Student: One glutamate on a helix of Doc, the death on curing toxin from Xanthomonadaceae, is ringed by hydrogen bonds from a nanobody loop.

The target is: MAAMRVVIDPGYERAVAAALDLLIDQDALLAAERLLERALRFLPALLAQFPRAGRDSIARNPASDKVSMAVEHLHALLGDDIELREYLLDDYLALYAIRHETVTLLTLRHHRQSGFALVT

The starting nanobody is: QVQLVESGGGVVQPGRSLRLSCAASGFTFSISRMGWYRQAPGKQRELVASISFLGSTTNYADSVKGRFTISRDNSKNTMYLQMNSLKPEDTAVYYCAKARKLRGEYYDYWGQGTQVTVSS

How do they meet?

Tutor: Every structure and binding outcome here is a computational prediction, and none comes from an experiment. Numbering runs sequentially along each chain, without an antibody scheme. That glutamate is the target's E13, held by the binder's S52, F53, L54 and S56 in CDR2. In CDR3, K101, L102 and R103 gather around target D21, and K101 forms a salt bridge with target D25. I31 in CDR1 rests against target L36.

Student: What does the binder substitution F53->S do in the first round?

Tutor: F53 lies against target E13, V16, A17, L20 and L40, and its backbone hydrogen-bonds to E13. With serine, computed binding goes down sharply. No reliable pose emerges, probably because a small polar side chain leaves this largely hydrophobic patch uncovered.

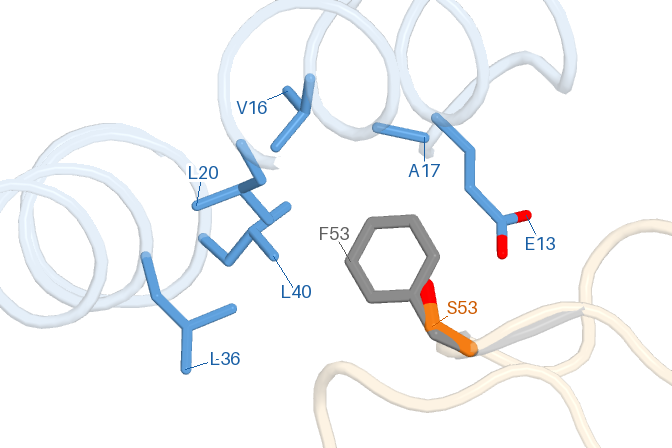
F53->S is overlaid on the earlier pose, with the old side chain gray, the new one orange, and target E13, V16, A17, L20, L36 and L40 blue. Only one of the repeated predictions is pictured each time, with dashes for its possible hydrogen bonds; only those that persist from model to model count as bonds in the text.

Student: And R103->P?

Tutor: R103 touches target A18 and makes a backbone hydrogen bond to D21. Proline is predicted to be severely damaging. The complex cannot be placed with confidence. Proline lacks an amide hydrogen and restricts the backbone, so it may disrupt both that bond and the loop's shape.

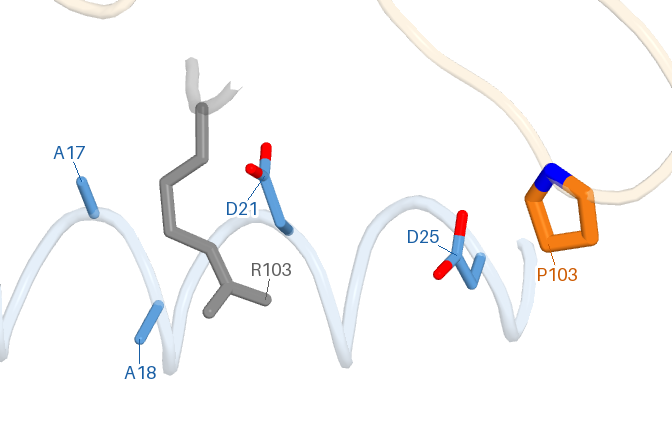
R103->P is overlaid on the earlier pose beside target A17, A18, D21 and D25.

Student: How does S56->E fare?

Tutor: S56 hydrogen-bonds to target E13 through both side chain and backbone. The substitution is predicted to be tolerated, with little change, so the start remains the current lead. Glutamate simply rests against E13, which suggests that serine's bonds are dispensable.

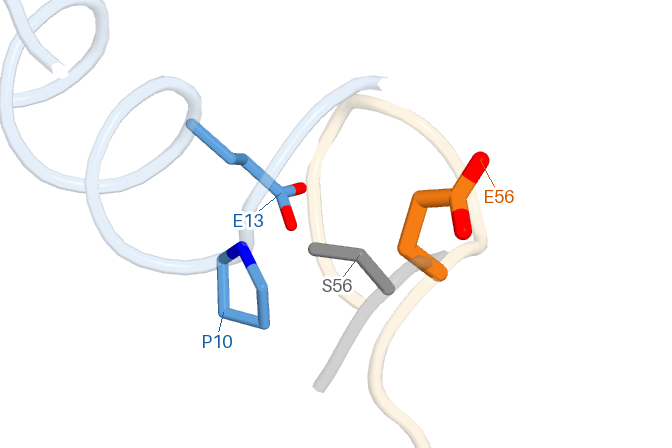
S56->E is shown with target P10 and E13.

Student: What about L54->K?

Tutor: L54 contacts target E13 and L40, with a backbone bond to E13. Lysine is expected to hurt. It yields no dependable pose; presumably a charge suits the surface around L40 poorly, even with an acid nearby.

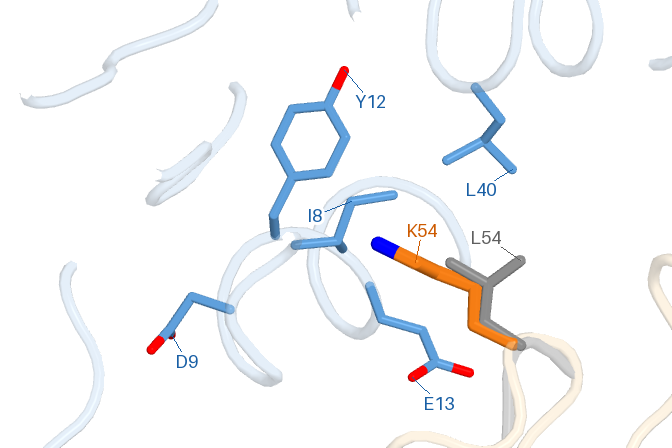
L54->K is overlaid on the earlier pose near target I8, E13 and L40.

Student: What happens with F53->K?

Tutor: The phenylalanine spans the target patch from E13 to L20 and L40. Computed binding goes down steeply. The binder's placement becomes uncertain, plausibly because burying a charge among hydrophobic side chains is costly.

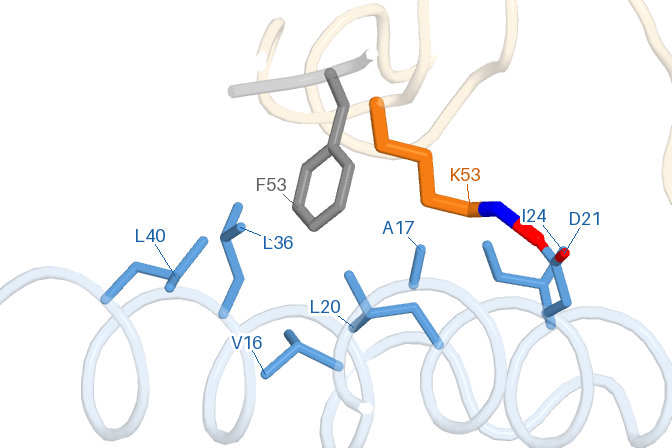
F53->K appears with target V16, A17, L20, D21, I24, L36 and L40.

Student: And R103->N?

Tutor: The arginine leans on target A18 while its backbone holds D21. Computed binding goes up, and this variant becomes the current lead. Asparagine keeps the D21 bond and adds one to the backbone of target R14. The gain could come from that bond, or from removing a long, positive side chain near R14.

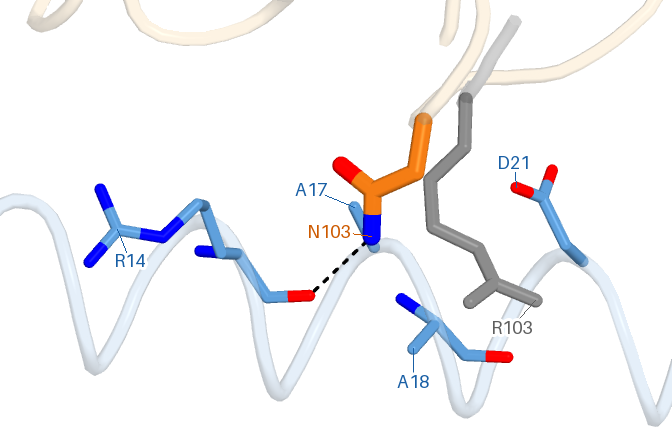
R103->N is shown with target R14, A17, A18 and D21.

Student: With N103 in place, what does F53->V do?

Tutor: F53 still covers target E13, V16, A17, L20 and L40. Valine is predicted to be highly damaging, and no trustworthy pose results. Hydrophobicity alone seems insufficient, as valine is probably too short to reach across the patch.

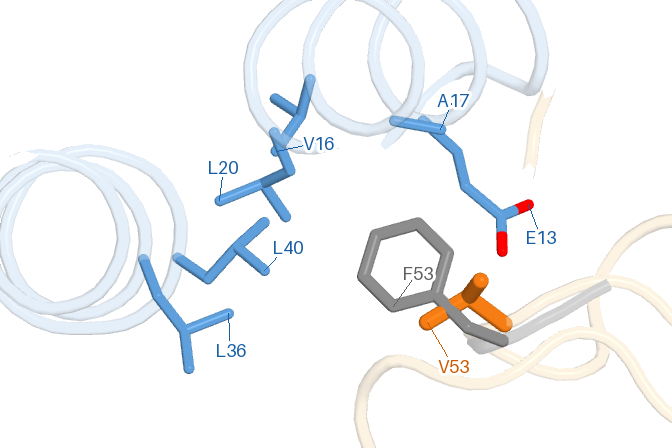
F53->V is overlaid on the earlier pose near target V16, A17, L20 and L40.

Student: How about L102->K?

Tutor: L102 sits against target A17, L20 and D21, with a backbone bond to D21. Lysine is expected to hurt badly. Without a reliable pose there are no contacts to read, but A17 and L20 likely need a nonpolar partner.

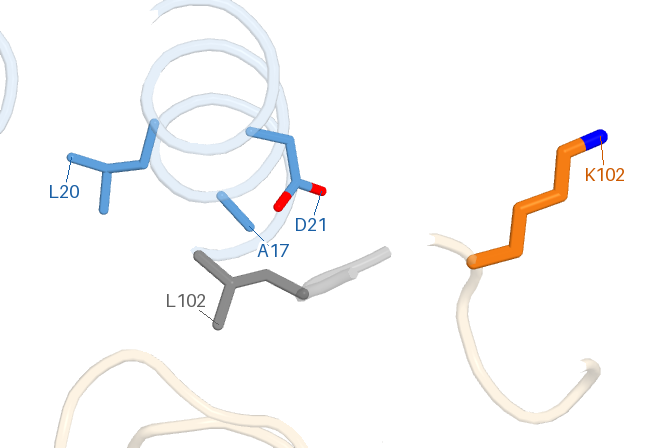
L102->K is overlaid on the earlier pose beside target A17, L20 and D21.

Student: What comes of L54->F?

Tutor: In the current lead, L54 touches target I8, E13 and L40 and bonds to E13 through its backbone. Computed binding goes down. The ring keeps I8 and L40 but loses E13. Binder F53 also loses its backbone bond to E13, although it gains target L36 and binder I31 gains target L20. The extra bulk may shift CDR2 out of position.

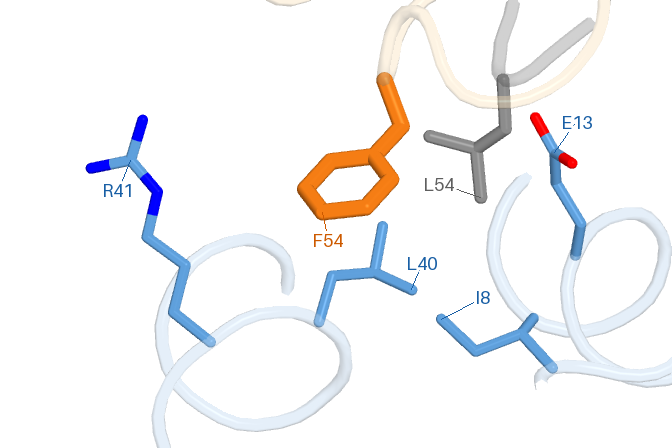
L54->F appears with target I8, E13, L40 and R41.

Student: And L102->Y?

Tutor: Leucine meets A17, L20 and D21 on the target helix. Tyrosine is predicted to be very damaging. It keeps those contacts and reaches target I24, while binder S56 gains target P10. However, binder F53 loses V16 and L20, and binder L54 loses L40. A large ring here may pry CDR2 away from the hydrophobic patch.

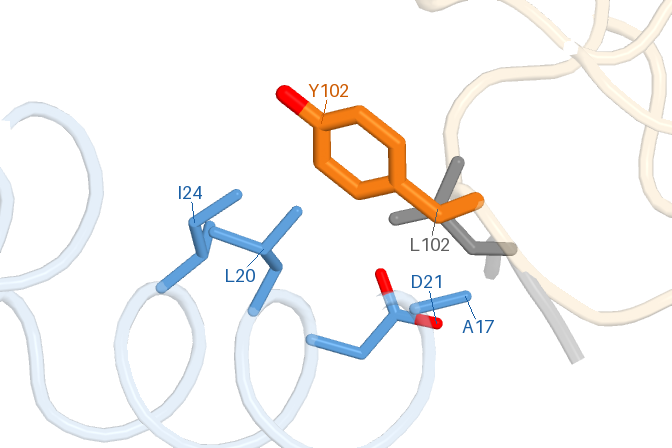
L102->Y is shown with target A17, L20, D21 and I24.

Student: What does L54->K do alongside N103?

Tutor: Here the leucine lies against target I8, E13 and L40. Computed binding goes down a long way, and again no pose is convincing. The likely problem is a charge between the nonpolar I8 and L40.

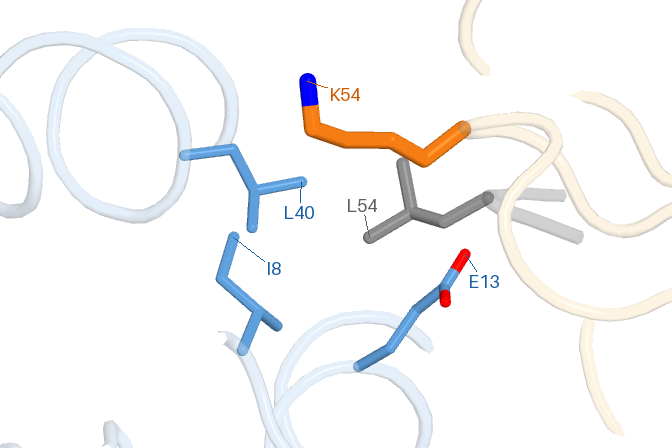
L54->K appears with target I8, E13 and L40.

Student: How does N103->A compare?

Tutor: N103 bonds to the backbone of target R14 and, through its own backbone, to D21. Computed binding is essentially unchanged, and the current lead keeps asparagine. Alanine retains only the D21 bond, so the earlier gain probably owes more to removing arginine than to the R14 bond.

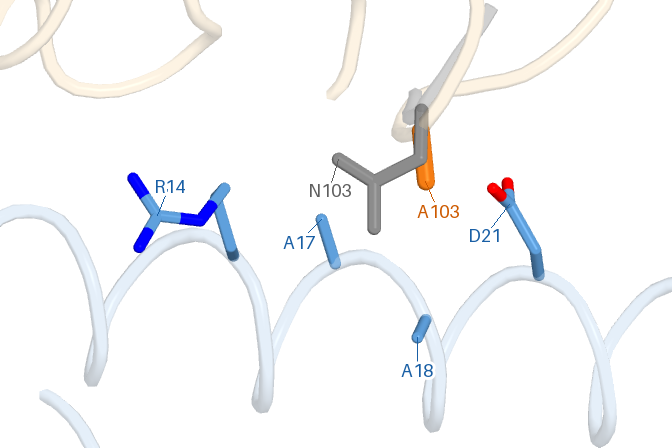
N103->A is shown with target R14, A17, A18 and D21.

Student: And F53->K on this background?

Tutor: The ring contacts target E13, V16, A17, L20 and L40. Lysine is once more expected to hurt greatly, with no reliable pose. It has length, but its charged tip presumably cannot settle on this surface.

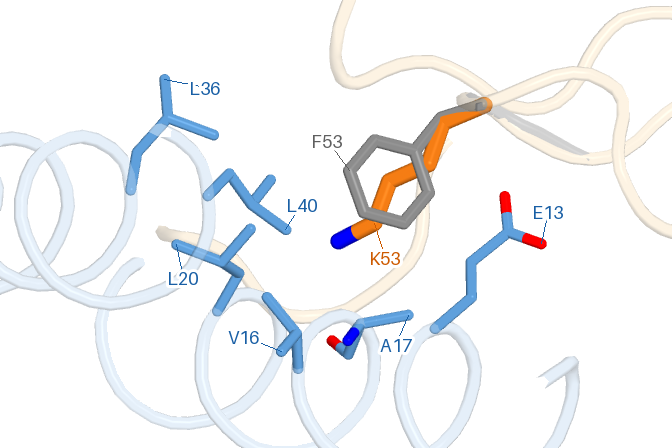
F53->K is overlaid on the earlier pose near target V16, A17, L20 and L40.

Student: What about F53->T?

Tutor: This removes the same ring from the same patch around target A17 and L40. Computed binding goes down heavily, and the pose is uncertain. Threonine is short like valine and polar like serine, so it probably shares both drawbacks.

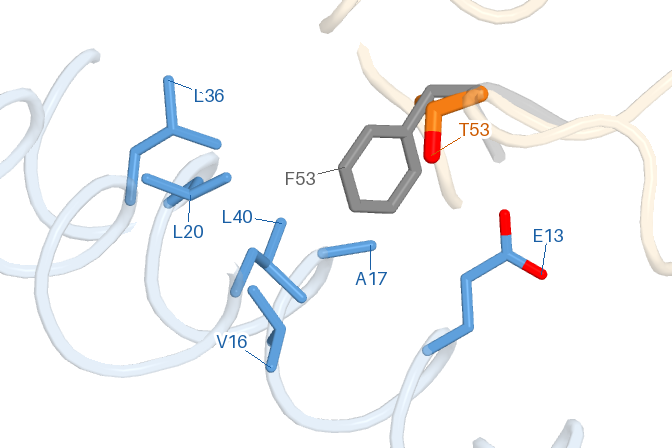
F53->T is overlaid on the earlier pose near target V16, A17, L20 and L40.

Student: What does the round with L102->H show?

Tutor: L102 rests on target A17, L20 and D21. Histidine is predicted to be damaging. It preserves those contacts and adds a side-chain hydrogen bond to D21, while binder S56 and N103 gain target P10 and A17, respectively. Yet, as with tyrosine, binder F53 loses V16 and L20, and binder L54 loses L40. The new bond apparently cannot make up for a ring's poorer fit.

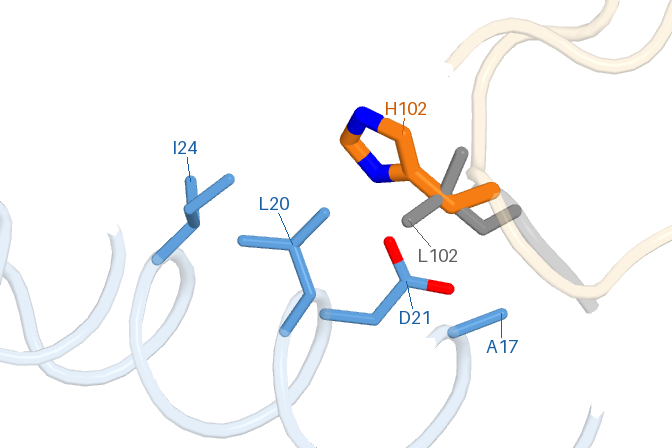
L102->H appears with target A17, L20, D21 and I24.

Student: And F53->M?

Tutor: Phenylalanine touches target E13, V16, A17, L20 and L40. Methionine is predicted to be tolerated, with no clear gain, so F53 stays. It keeps the backbone bond and all those contacts except L40, and binder S56 picks up target P10. A long nonpolar side chain seems sufficient, aromatic or not.

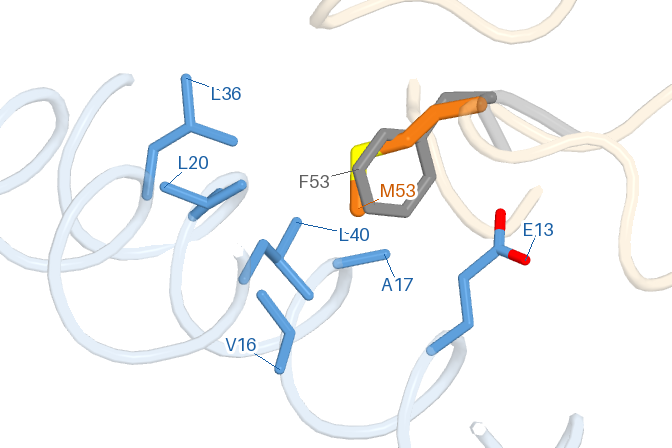
F53->M is shown with target E13, V16, A17, L20, L36 and L40.

Student: What happens with L102->I?

Tutor: The leucine contacts target A17, L20 and D21, with its backbone bonded to D21. Isoleucine is predicted to be advantageous and joins the current lead. Its own contacts are the same. Binder N103 gains target A17 but loses its R14 bond, and binder F53 loses V16 and L20, so that loss alone cannot account for the tyrosine and histidine results. The contacts do not explain this improvement.

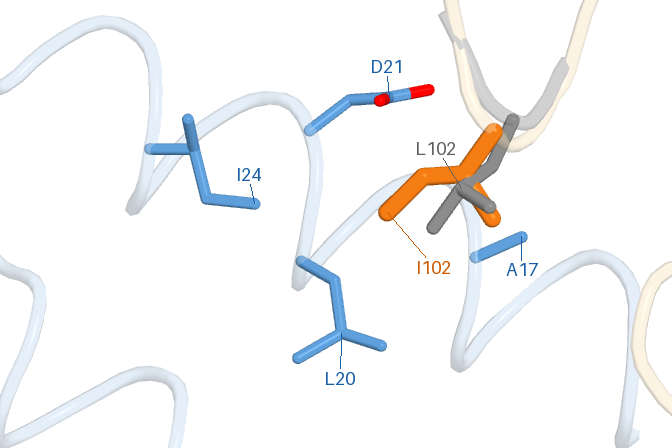
L102->I appears with target A17, L20, D21 and I24.

Student: How about S56->I?

Tutor: Serine holds target E13 through side-chain and backbone hydrogen bonds. Isoleucine is expected to help, and it is carried forward. It gives up those bonds and nestles against target I8, P10 and E13, while binder F53 loses its backbone bond to E13. Covering the nonpolar I8 and P10, which glutamate at this position does not do, probably outweighs the lost bonds.

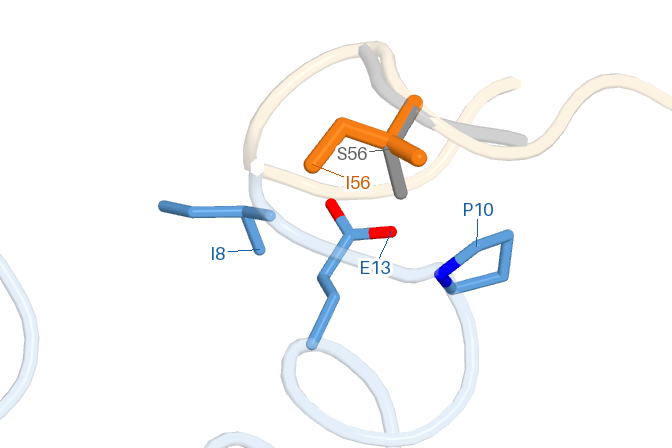
S56->I is shown with target I8, P10 and E13.

Student: Which design ranks best overall?

Tutor: The one combining S56->I, L102->I and R103->N. Its computed binding is far above that of the start, and its interface is predicted with confidence.

Its sequence is: QVQLVESGGGVVQPGRSLRLSCAASGFTFSISRMGWYRQAPGKQRELVASISFLGITTNYADSVKGRFTISRDNSKNTMYLQMNSLKPEDTAVYYCAKARKINGEYYDYWGQGTQVTVSS

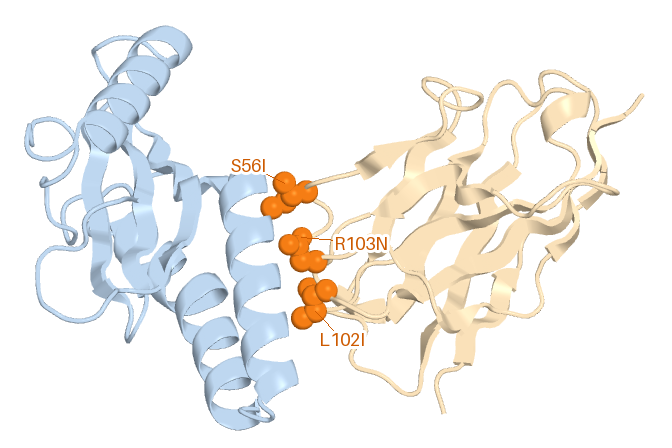
The whole final complex shows the target in pale blue and the binder in pale orange, with side chains that differ from the start as orange spheres.

Student: So what does this target want from a binder?

Tutor: The predictions favor well-fitted nonpolar side chains around polar anchors to target E13, D21 and D25. In the binder, those anchors are S52 and the L54 backbone for E13, the backbones of 102 and 103 for D21, and K101 for D25, although S52 and K101 are never varied.

Binder position 53 does best with a large hydrophobic residue, phenylalanine or methionine. Leucine is preferred at 54, isoleucine at 56 and 102, and a small neutral residue such as asparagine or alanine at 103. The predictions argue against short side chains at 53, lysine at 53, 54 or 102 despite the nearby acids, rings at 54 or 102, and proline at 103.